Mutations at the interface between a nanobody and a helix-turn-helix protein

A histidine on one of the target's helices lies in the middle of the binding site, with a patch of leucines and alanine on one side and an aspartate-bearing loop on the other. The target is a helix-turn-helix DNA binding domain protein, and the binder is a 125-residue nanobody.

Target sequence: MTTITARPLHVIADEIKRDWAKPYYGAVPYLDAMAALGDIDERYGCDSAESIVLHFLANSGTWRGAVARRIKKELTEILG

Starting nanobody: EVQLVESGGGVVQPGGSLRLSCAASGFDVRFSGLYWYRQAAGIERELIASITYRGKTSYVDSVKGRFTISRDNSENTMYLQMNSLRAEDTGLYYCAKEGPPPSLRPSDAEGLLYWGQGTLVTVSS

Predicted starting complex, target first:
């Protein structure tokens, strides 16, 4: 059952790393940045967490599977 | 790797229409800011249209009401519909994608955008 409570981004990033063992190199900086973030309202330096998540998603096209589909949906819902 | 390939340019009479395409690979157009620029001979490139990931569009005044930016996420492609073309619209048209955010780009990076090679539009009688 999907909850309305968003998981912290770093928790999500850890699950991504477990499922996507060799991430596409273009996604790695954003995945690493997500590992330093909690709430979508936070900032990573001068950039919003929203921007970090968007850039991860834009570079995640080769990450496939049931876990990938679930987490991409979860992240899209967090972005609103 | 990020690639952008423009197509659809050609020769058209004033008042005519053209539709430009920008086929993207190496990223998902759904989650990216995307742009059209044009460059007339001897002039710097000019931003003419933009679209955000949420679909909000913006245009320079000289093309507003005549040009429409759009994208097709299932085809990973961006478009520029150009109507009521004028001689002043002649130029090389480039599509562009937003680059890495400031916190994650090299400190000495030039250009904050990824570019295609351009497609030529000529409006002449």
């Amino acid at each position: 059952m999907t909850t309305i409570t968003a998981r912290p981004l770093h928790v999500i990033a850890d699950e991504i790393k477990r499922d996507w063992a060799k991430p596409y190199y273009g996604a790695v900086p954003y995945l690493d940045a997500m590992a330093a973030l909690g709430d979508i309202d936070e900032r990573y330096g001068c950039d919003s967490a929203e921007s970090i998540v968007l850039h991860f998603l834009a570079n995640s096209g080769t990450w496939r599977g049931a876990v990938a589909r679930r987490i991409k949906k979860e992240l899209t819902e967090i972005l609103g | 790797e990020v690639q952008l390939v423009e197509s659809g340019g050609g020769v058209v009479q004033p008042g005519g229409s053209l539709r430009l395409s920008c086929a993207a690979s190496g990223f998902d157009v759904r989650f990216s800011g995307l742009y059209w620029y044009r460059q007339a001979a001897g002039i710097e490139r000019e931003l003419i249209a933009s679209i955000t990931y949420r679909g909000k569009t913006s245009y320079v005044d000289s093309v507003k009401g005549r040009f429409t930016i759009s994208r097709d996420n299932s085809e990973n492609t961006m478009y520029l519909q150009m109507n009521s073309l004028r001689a002043e619209d002649t130029g090389l048209y480039y599509c562009a994608k937003e680059g890495p955010p400031p916190s994650l780009r090299p400190s000495d990076a030039e250009g904050l955008l990824y570019w295609g090679q351009g497609t030529l539009v000529t409006v002449s009688s």

All complex structures are predicted, and effects on binding are computed from them rather than measured. Numbering runs sequentially along each chain and follows no antibody scheme. Each design is built on and compared with the template, the best design so far.

Under G26A/R54K/P101G, predicted affinity for the target falls sharply. In the template, binder Arg54 in CDR2 forms a salt bridge with target Glu50, binder Pro101 in CDR3 rests against target Tyr30, Asp47 and the central His55, and binder Gly26 only grazes the site. The mutant cannot be placed reliably, and the loss cannot be assigned to any one mutation.

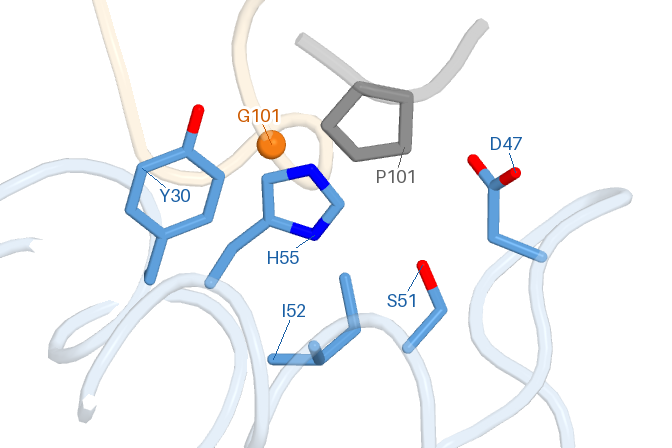
P101G laid onto the template's pose, with the old side chain gray, the new residue orange, and target Tyr30, Asp47 and His55 blue. In every panel, a dashed line is a polar contact in that particular model; a bond that most other predictions lack is treated as absent in the text.

On a first look, S103G seems to hurt predicted binding. Binder Ser103 hydrogen-bonds to target Asp47 and to the backbone of Tyr44 and Cys46 in the same loop. The glycine mutant has no dependable pose, plausibly because it lacks the hydroxyl and makes CDR3 more flexible.

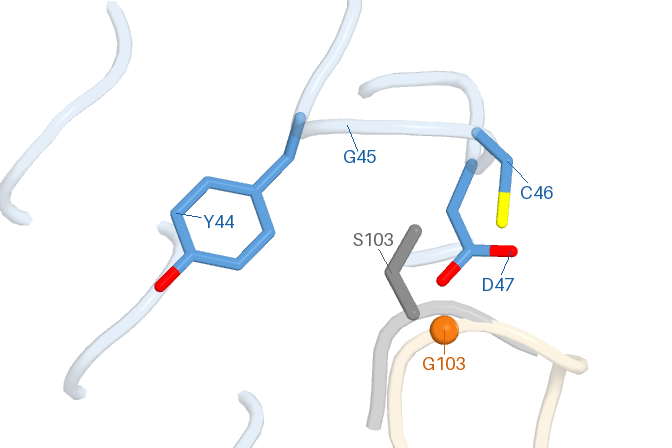
S103G beside the target loop from Tyr44 to Asp47.

What S32L/L112F produces is much tighter predicted binding. In CDR1, Ser32 hardly reaches target Ala58, whereas leucine packs against both Ala58 and His55. Binder Glu98 also comes to lie against target His55, while binder Tyr53 loses its hydrogen bond to target Glu50. Binder position 112 makes no lasting contact before or after, so the added nonpolar surface at 32 is the likelier cause, although the mutations are not separated here. This design becomes the template.

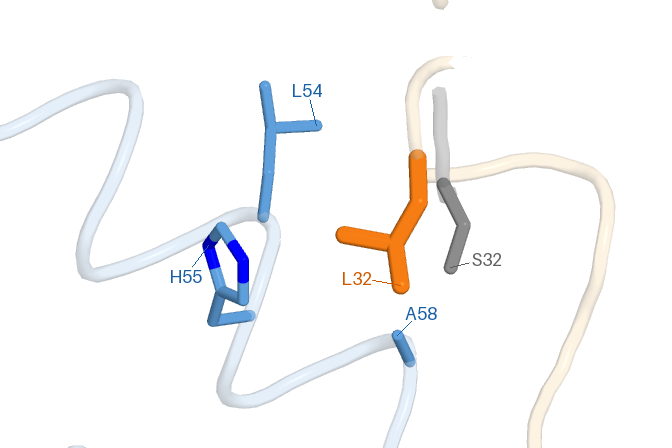
S32L with target Leu54, His55 and Ala58.

Under Y53H/G99Y, computed affinity goes down. Binder Tyr53 spans target Leu54 and Leu79, but the smaller, more polar histidine reaches only Leu54. Binder position 99 keeps its backbone hydrogen bond to target His55. Poorer cover of the leucines may explain the decline, though a cost from replacing the flexible glycine is also possible.

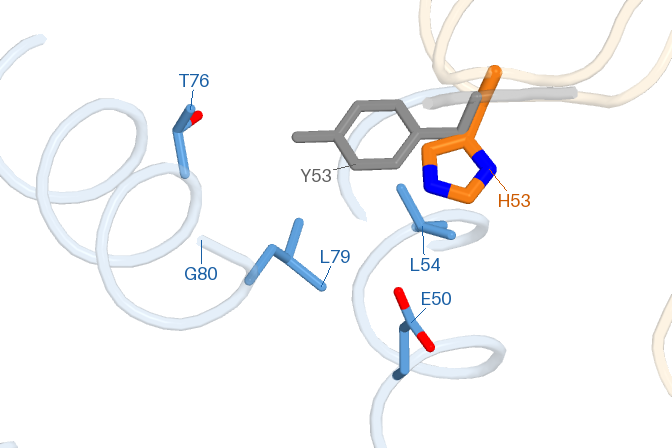
Y53H with target Glu50, Leu54 and Leu79.

P100L/P101L/P102Y seems to hurt modelled binding badly. Binder Leu101 keeps the proline's partners and adds target Ser51 and Ile52, binder Tyr102 still meets target Cys46, and binder position 100 stays marginal. However, binder Glu98 loses its contact with target His55. Prolines restrict the backbone, so removing all three may cost CDR3 more in shape than the extra packing returns.

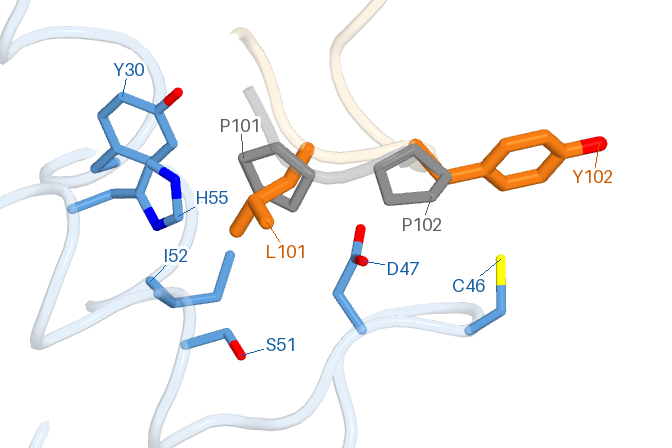
P101L/P102Y with target Tyr30, Cys46, Ile52 and His55.

What L32G produces is far weaker predicted binding. Glycine gives up the leucine's packing against target His55 and Ala58, and binder Glu98 again parts from the histidine. This single mutation shows that the template depends on Leu32, which probably both covers the helix and helps seat its neighbour Glu98.

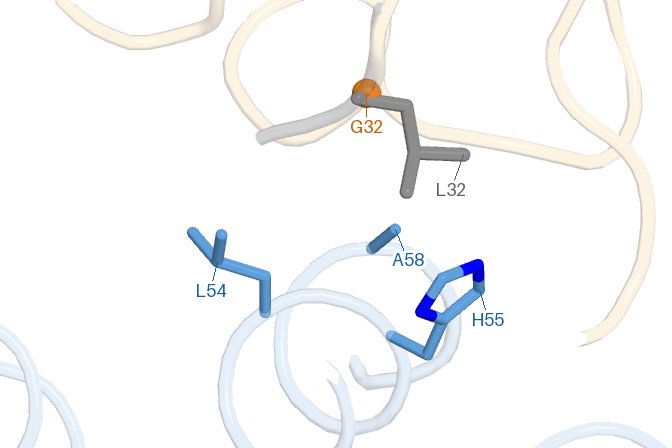
L32G with target Leu54, His55 and Ala58.

Under E98T, expected affinity drops steeply. The long side chain of binder Glu98 lies against target His55, and with threonine the complex has no trustworthy pose. A short, branched residue may fail to reach the histidine or may disturb the base of CDR3.

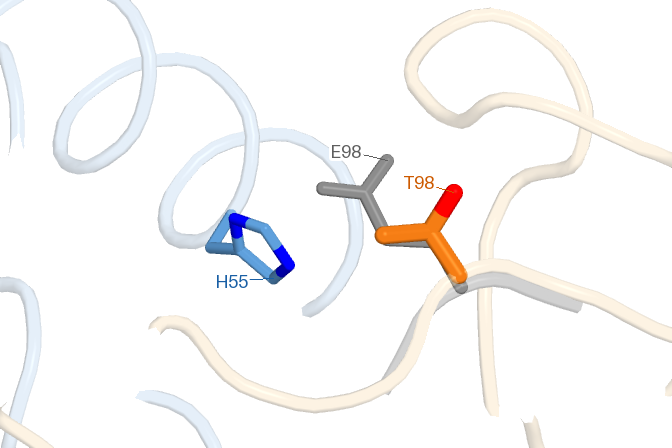
E98T beside target His55.

At first pass, D28G/Y53R/S103F appears to do great harm to predicted binding. Binder Asp28 packs against target Ala58 and shares a backbone hydrogen bond with it, while binder Tyr53 and Ser103 hold the target's leucines and loop, respectively. The mutant's placement is uncertain. A looser CDR1, a charge beside the leucines and a bulky ring in place of a hydroxyl could each contribute.

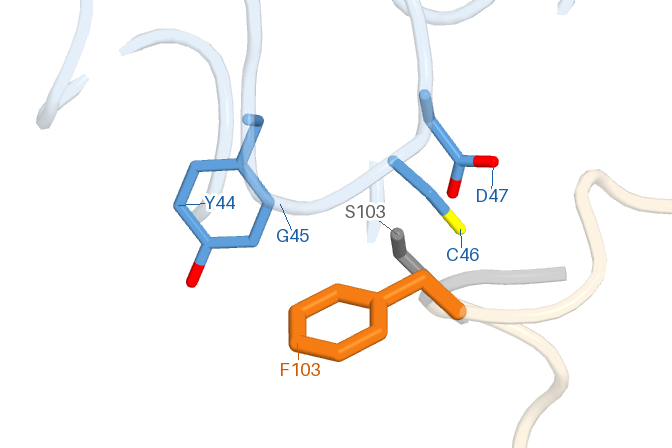
S103F with target Tyr44, Gly45, Cys46 and Asp47.

The result of Y53M/P100L/P101G is much weaker computed binding. The mutations remove the aromatic ring over target Leu54 and Leu79 and the proline against target Tyr30, Asp47 and His55, and no reliable complex emerges. Every design so far that replaces binder Pro101 fares badly, though each carries other mutations too.

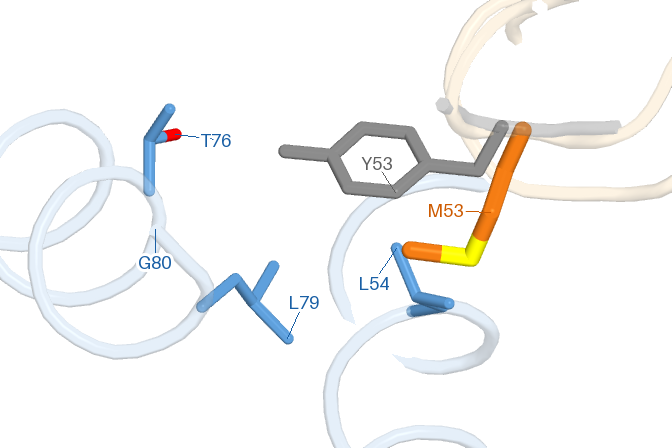
Y53M laid onto the template's pose, with target Leu54, Thr76 and Leu79.

Under S103R, predicted affinity goes down markedly. Arginine might seem a natural partner for target Asp47, but it forms no salt bridge and instead lies against target Tyr44 and Gly45. Of the serine's hydrogen bonds, only the one from its backbone to target Asp47 survives, and binder Leu104 loses touch with target Tyr44. The loop appears to need a small hydroxyl side chain more than an opposite charge.

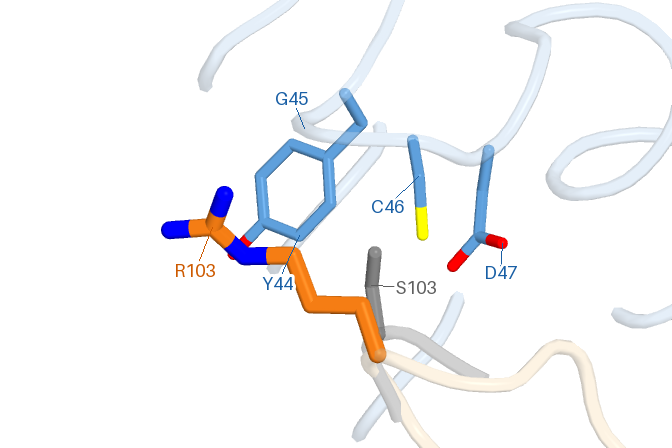
S103R with target Tyr44, Gly45 and Asp47.

L104F seems about neutral for predicted binding. Binder Leu104 contacts target Tyr30 and Tyr44, and phenylalanine extends this to Pro29, Ala33 and Ile52. Meanwhile, binder Ser103 loses its packing against target Tyr44 and its hydrogen bonds to the loop's backbone. The gain and loss may cancel, and the template keeps leucine.

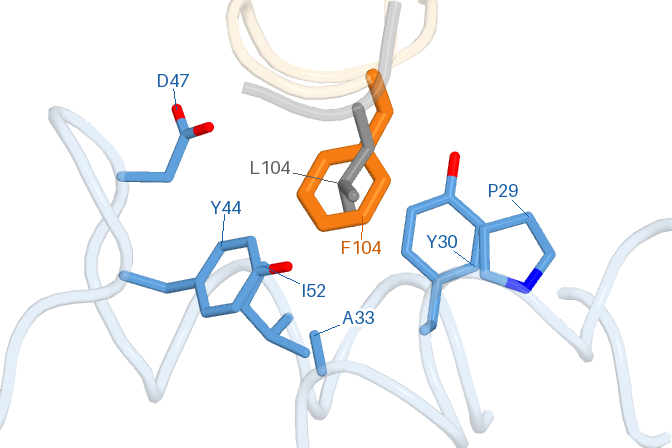
L104F with target Pro29, Tyr30, Ala33, Tyr44 and Ile52.

What F31Y produces is tighter modelled binding. Either ring at binder position 31 sits against target Leu54, Leu57 and Ala58. Tyrosine preserves this aromatic cover of a nonpolar patch, but no new hydrogen bond appears, so the contacts do not explain the gain. The mutation joins the template.

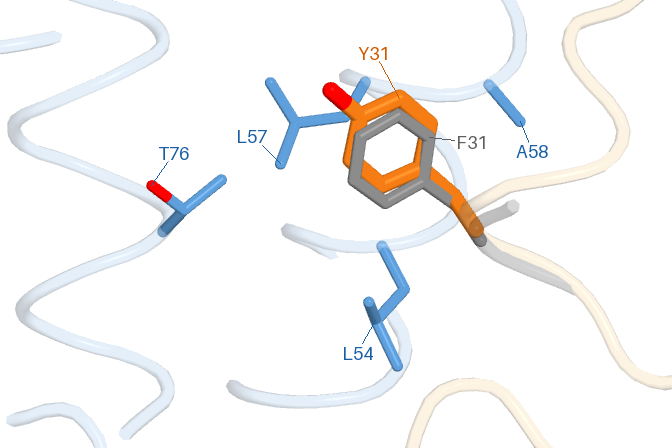
F31Y with target Leu54, Leu57 and Ala58.

Under G26N/Y53S/R54P, computed affinity falls a long way. Binder Ser53 only brushes target Leu54, where tyrosine covers Leu54 and Leu79. Binder Pro54 loses the arginine's salt bridge to target Glu50 and its hydrogen bond to the backbone of target Leu79. Binder position 26 remains peripheral, so the loss of CDR2's hold is the likely cause.

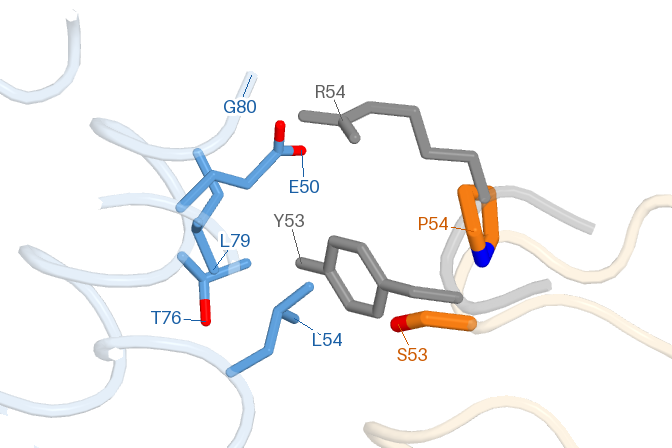
Y53S/R54P with target Glu50, Leu54 and Leu79.

On a first look, F27Q/G33I/E110S seems to help predicted binding. Binder Phe27 scarcely meets target Ala58, whereas glutamine hydrogen-bonds to target Asn59, a suitable partner for its amide. Binder positions 33 and 110 have no persistent target contact in either form. The new bond is a plausible cause, but indirect effects of the other mutations cannot be excluded, and all three enter the template.

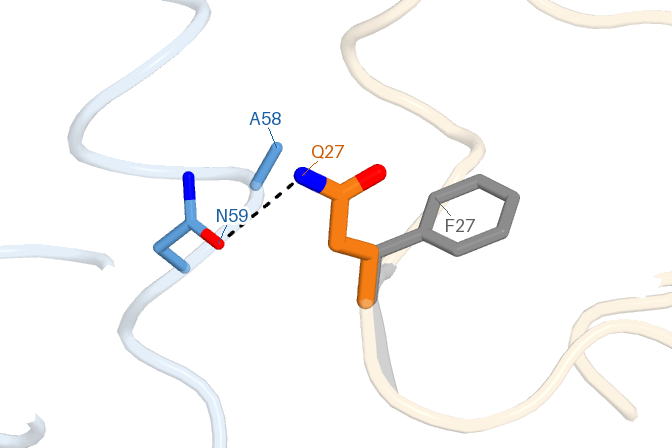
F27Q with target Ala58 and Asn59.

What P101Y produces is far weaker expected binding. The compact ring of binder Pro101 fits against target Tyr30, Asp47 and His55, and the tyrosine mutant finds no convincing pose. This design isolates the position. Together with the glycine and leucine designs, it suggests that proline's shape and backbone restraint matter more than size alone.

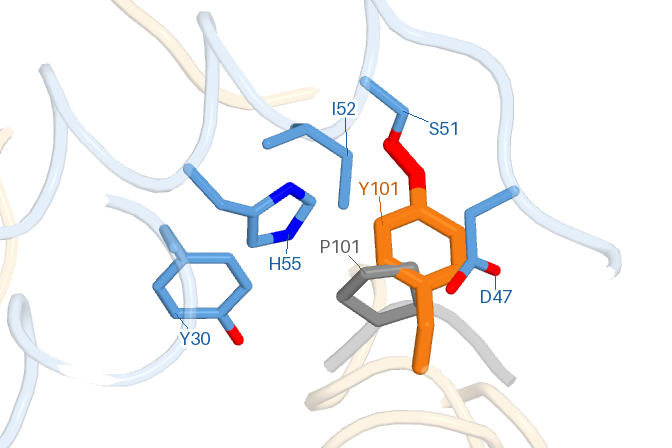
P101Y with target Tyr30, Asp47 and His55.

Under G26V/D28I/P102Q, predicted affinity goes down. In CDR3, Gln102 keeps the contact with target Cys46 and adds a backbone hydrogen bond to target Asp47, and binder Pro101 now reaches target Ile52. In CDR1, however, Val26 and Ile28 make no stable contact, the packing and backbone bond to target Ala58 disappear, and binder Gln27 releases target Asn59. The CDR1 losses appear to outweigh the CDR3 gains.

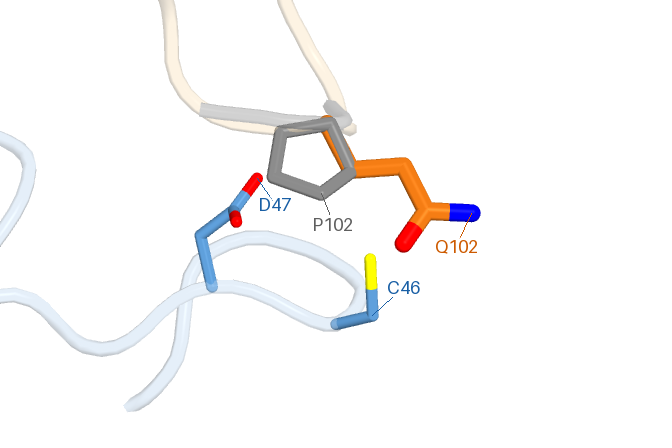
P102Q with target Cys46 and Asp47.

Y31H seems to hurt computed binding severely. Binder Tyr31 covers target Leu54, Leu57 and Ala58, and with histidine the nanobody cannot be positioned with confidence. Since phenylalanine and tyrosine both pack here, histidine is probably too small and polar for this patch.

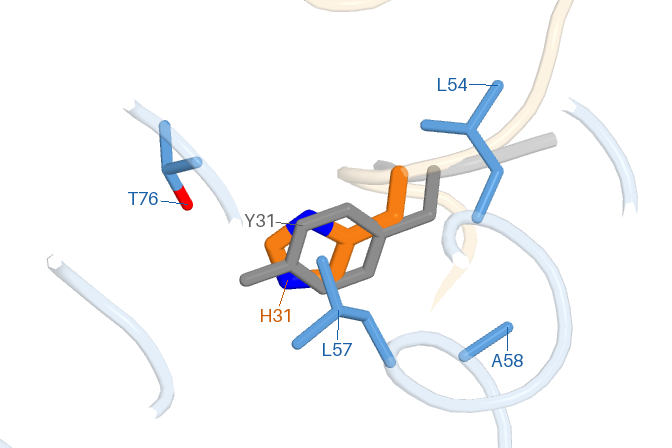
Y31H with target Leu54, Leu57 and Ala58.

The result of Y53K/P101S/L104Y is much weaker predicted binding. In the template, binder Leu104 rests against target Pro29, Tyr30 and Tyr44, and the mutant's contacts cannot be read reliably. The larger ring there, a lysine facing the target's leucines and the loss of binder Pro101 may all contribute.

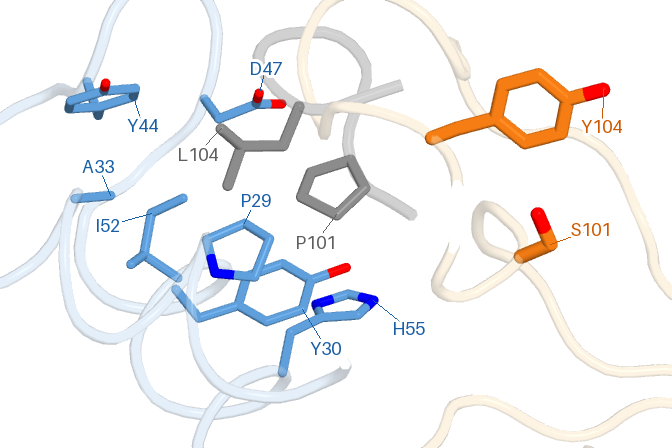
P101S/L104Y laid onto the template's pose, with target Pro29, Tyr30, Tyr44 and His55.

The best design overall carries F27Q/F31Y/S32L/G33I/E110S/L112F. It is predicted to bind much better than the starting nanobody, and its interface is modelled with confidence.

Final nanobody: EVQLVESGGGVVQPGGSLRLSCAASGQDVRYLILYWYRQAAGIERELIASITYRGKTSYVDSVKGRFTISRDNSENTMYLQMNSLRAEDTGLYYCAKEGPPPSLRPSDASGFLYWGQGTLVTVSS

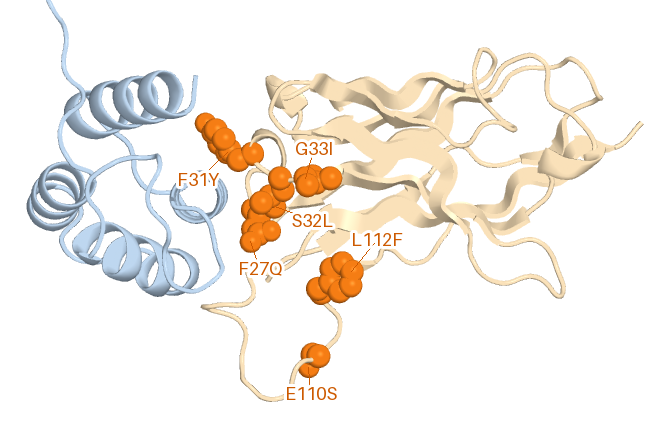
The final complex, with the target pale blue, the binder pale orange and the side chains that differ from the start as orange spheres.

The predictions favor a binder that covers the target's helix from Leu54 to Ala58 with largely nonpolar side chains: tyrosine ahead of phenylalanine at binder position 31, leucine at 32 and tyrosine at 53. Around target His55, they favor binder Glu98 and a rigid Pro101 alongside Leu32. The preferred polar contacts join binder Ser103 to the target's Tyr44 to Asp47 loop and, on less direct evidence, binder Arg54, Gln27 and the Asp28 backbone to target Glu50, Asn59 and Ala58, respectively.

On the binder, the predictions argue against histidine at 31, glycine at 32, threonine at 98 and the replacement of Pro101 or Ser103. Larger CDR3 side chains can touch more of the target, but they bring no predicted gain in these designs, where existing contacts are lost at the same time.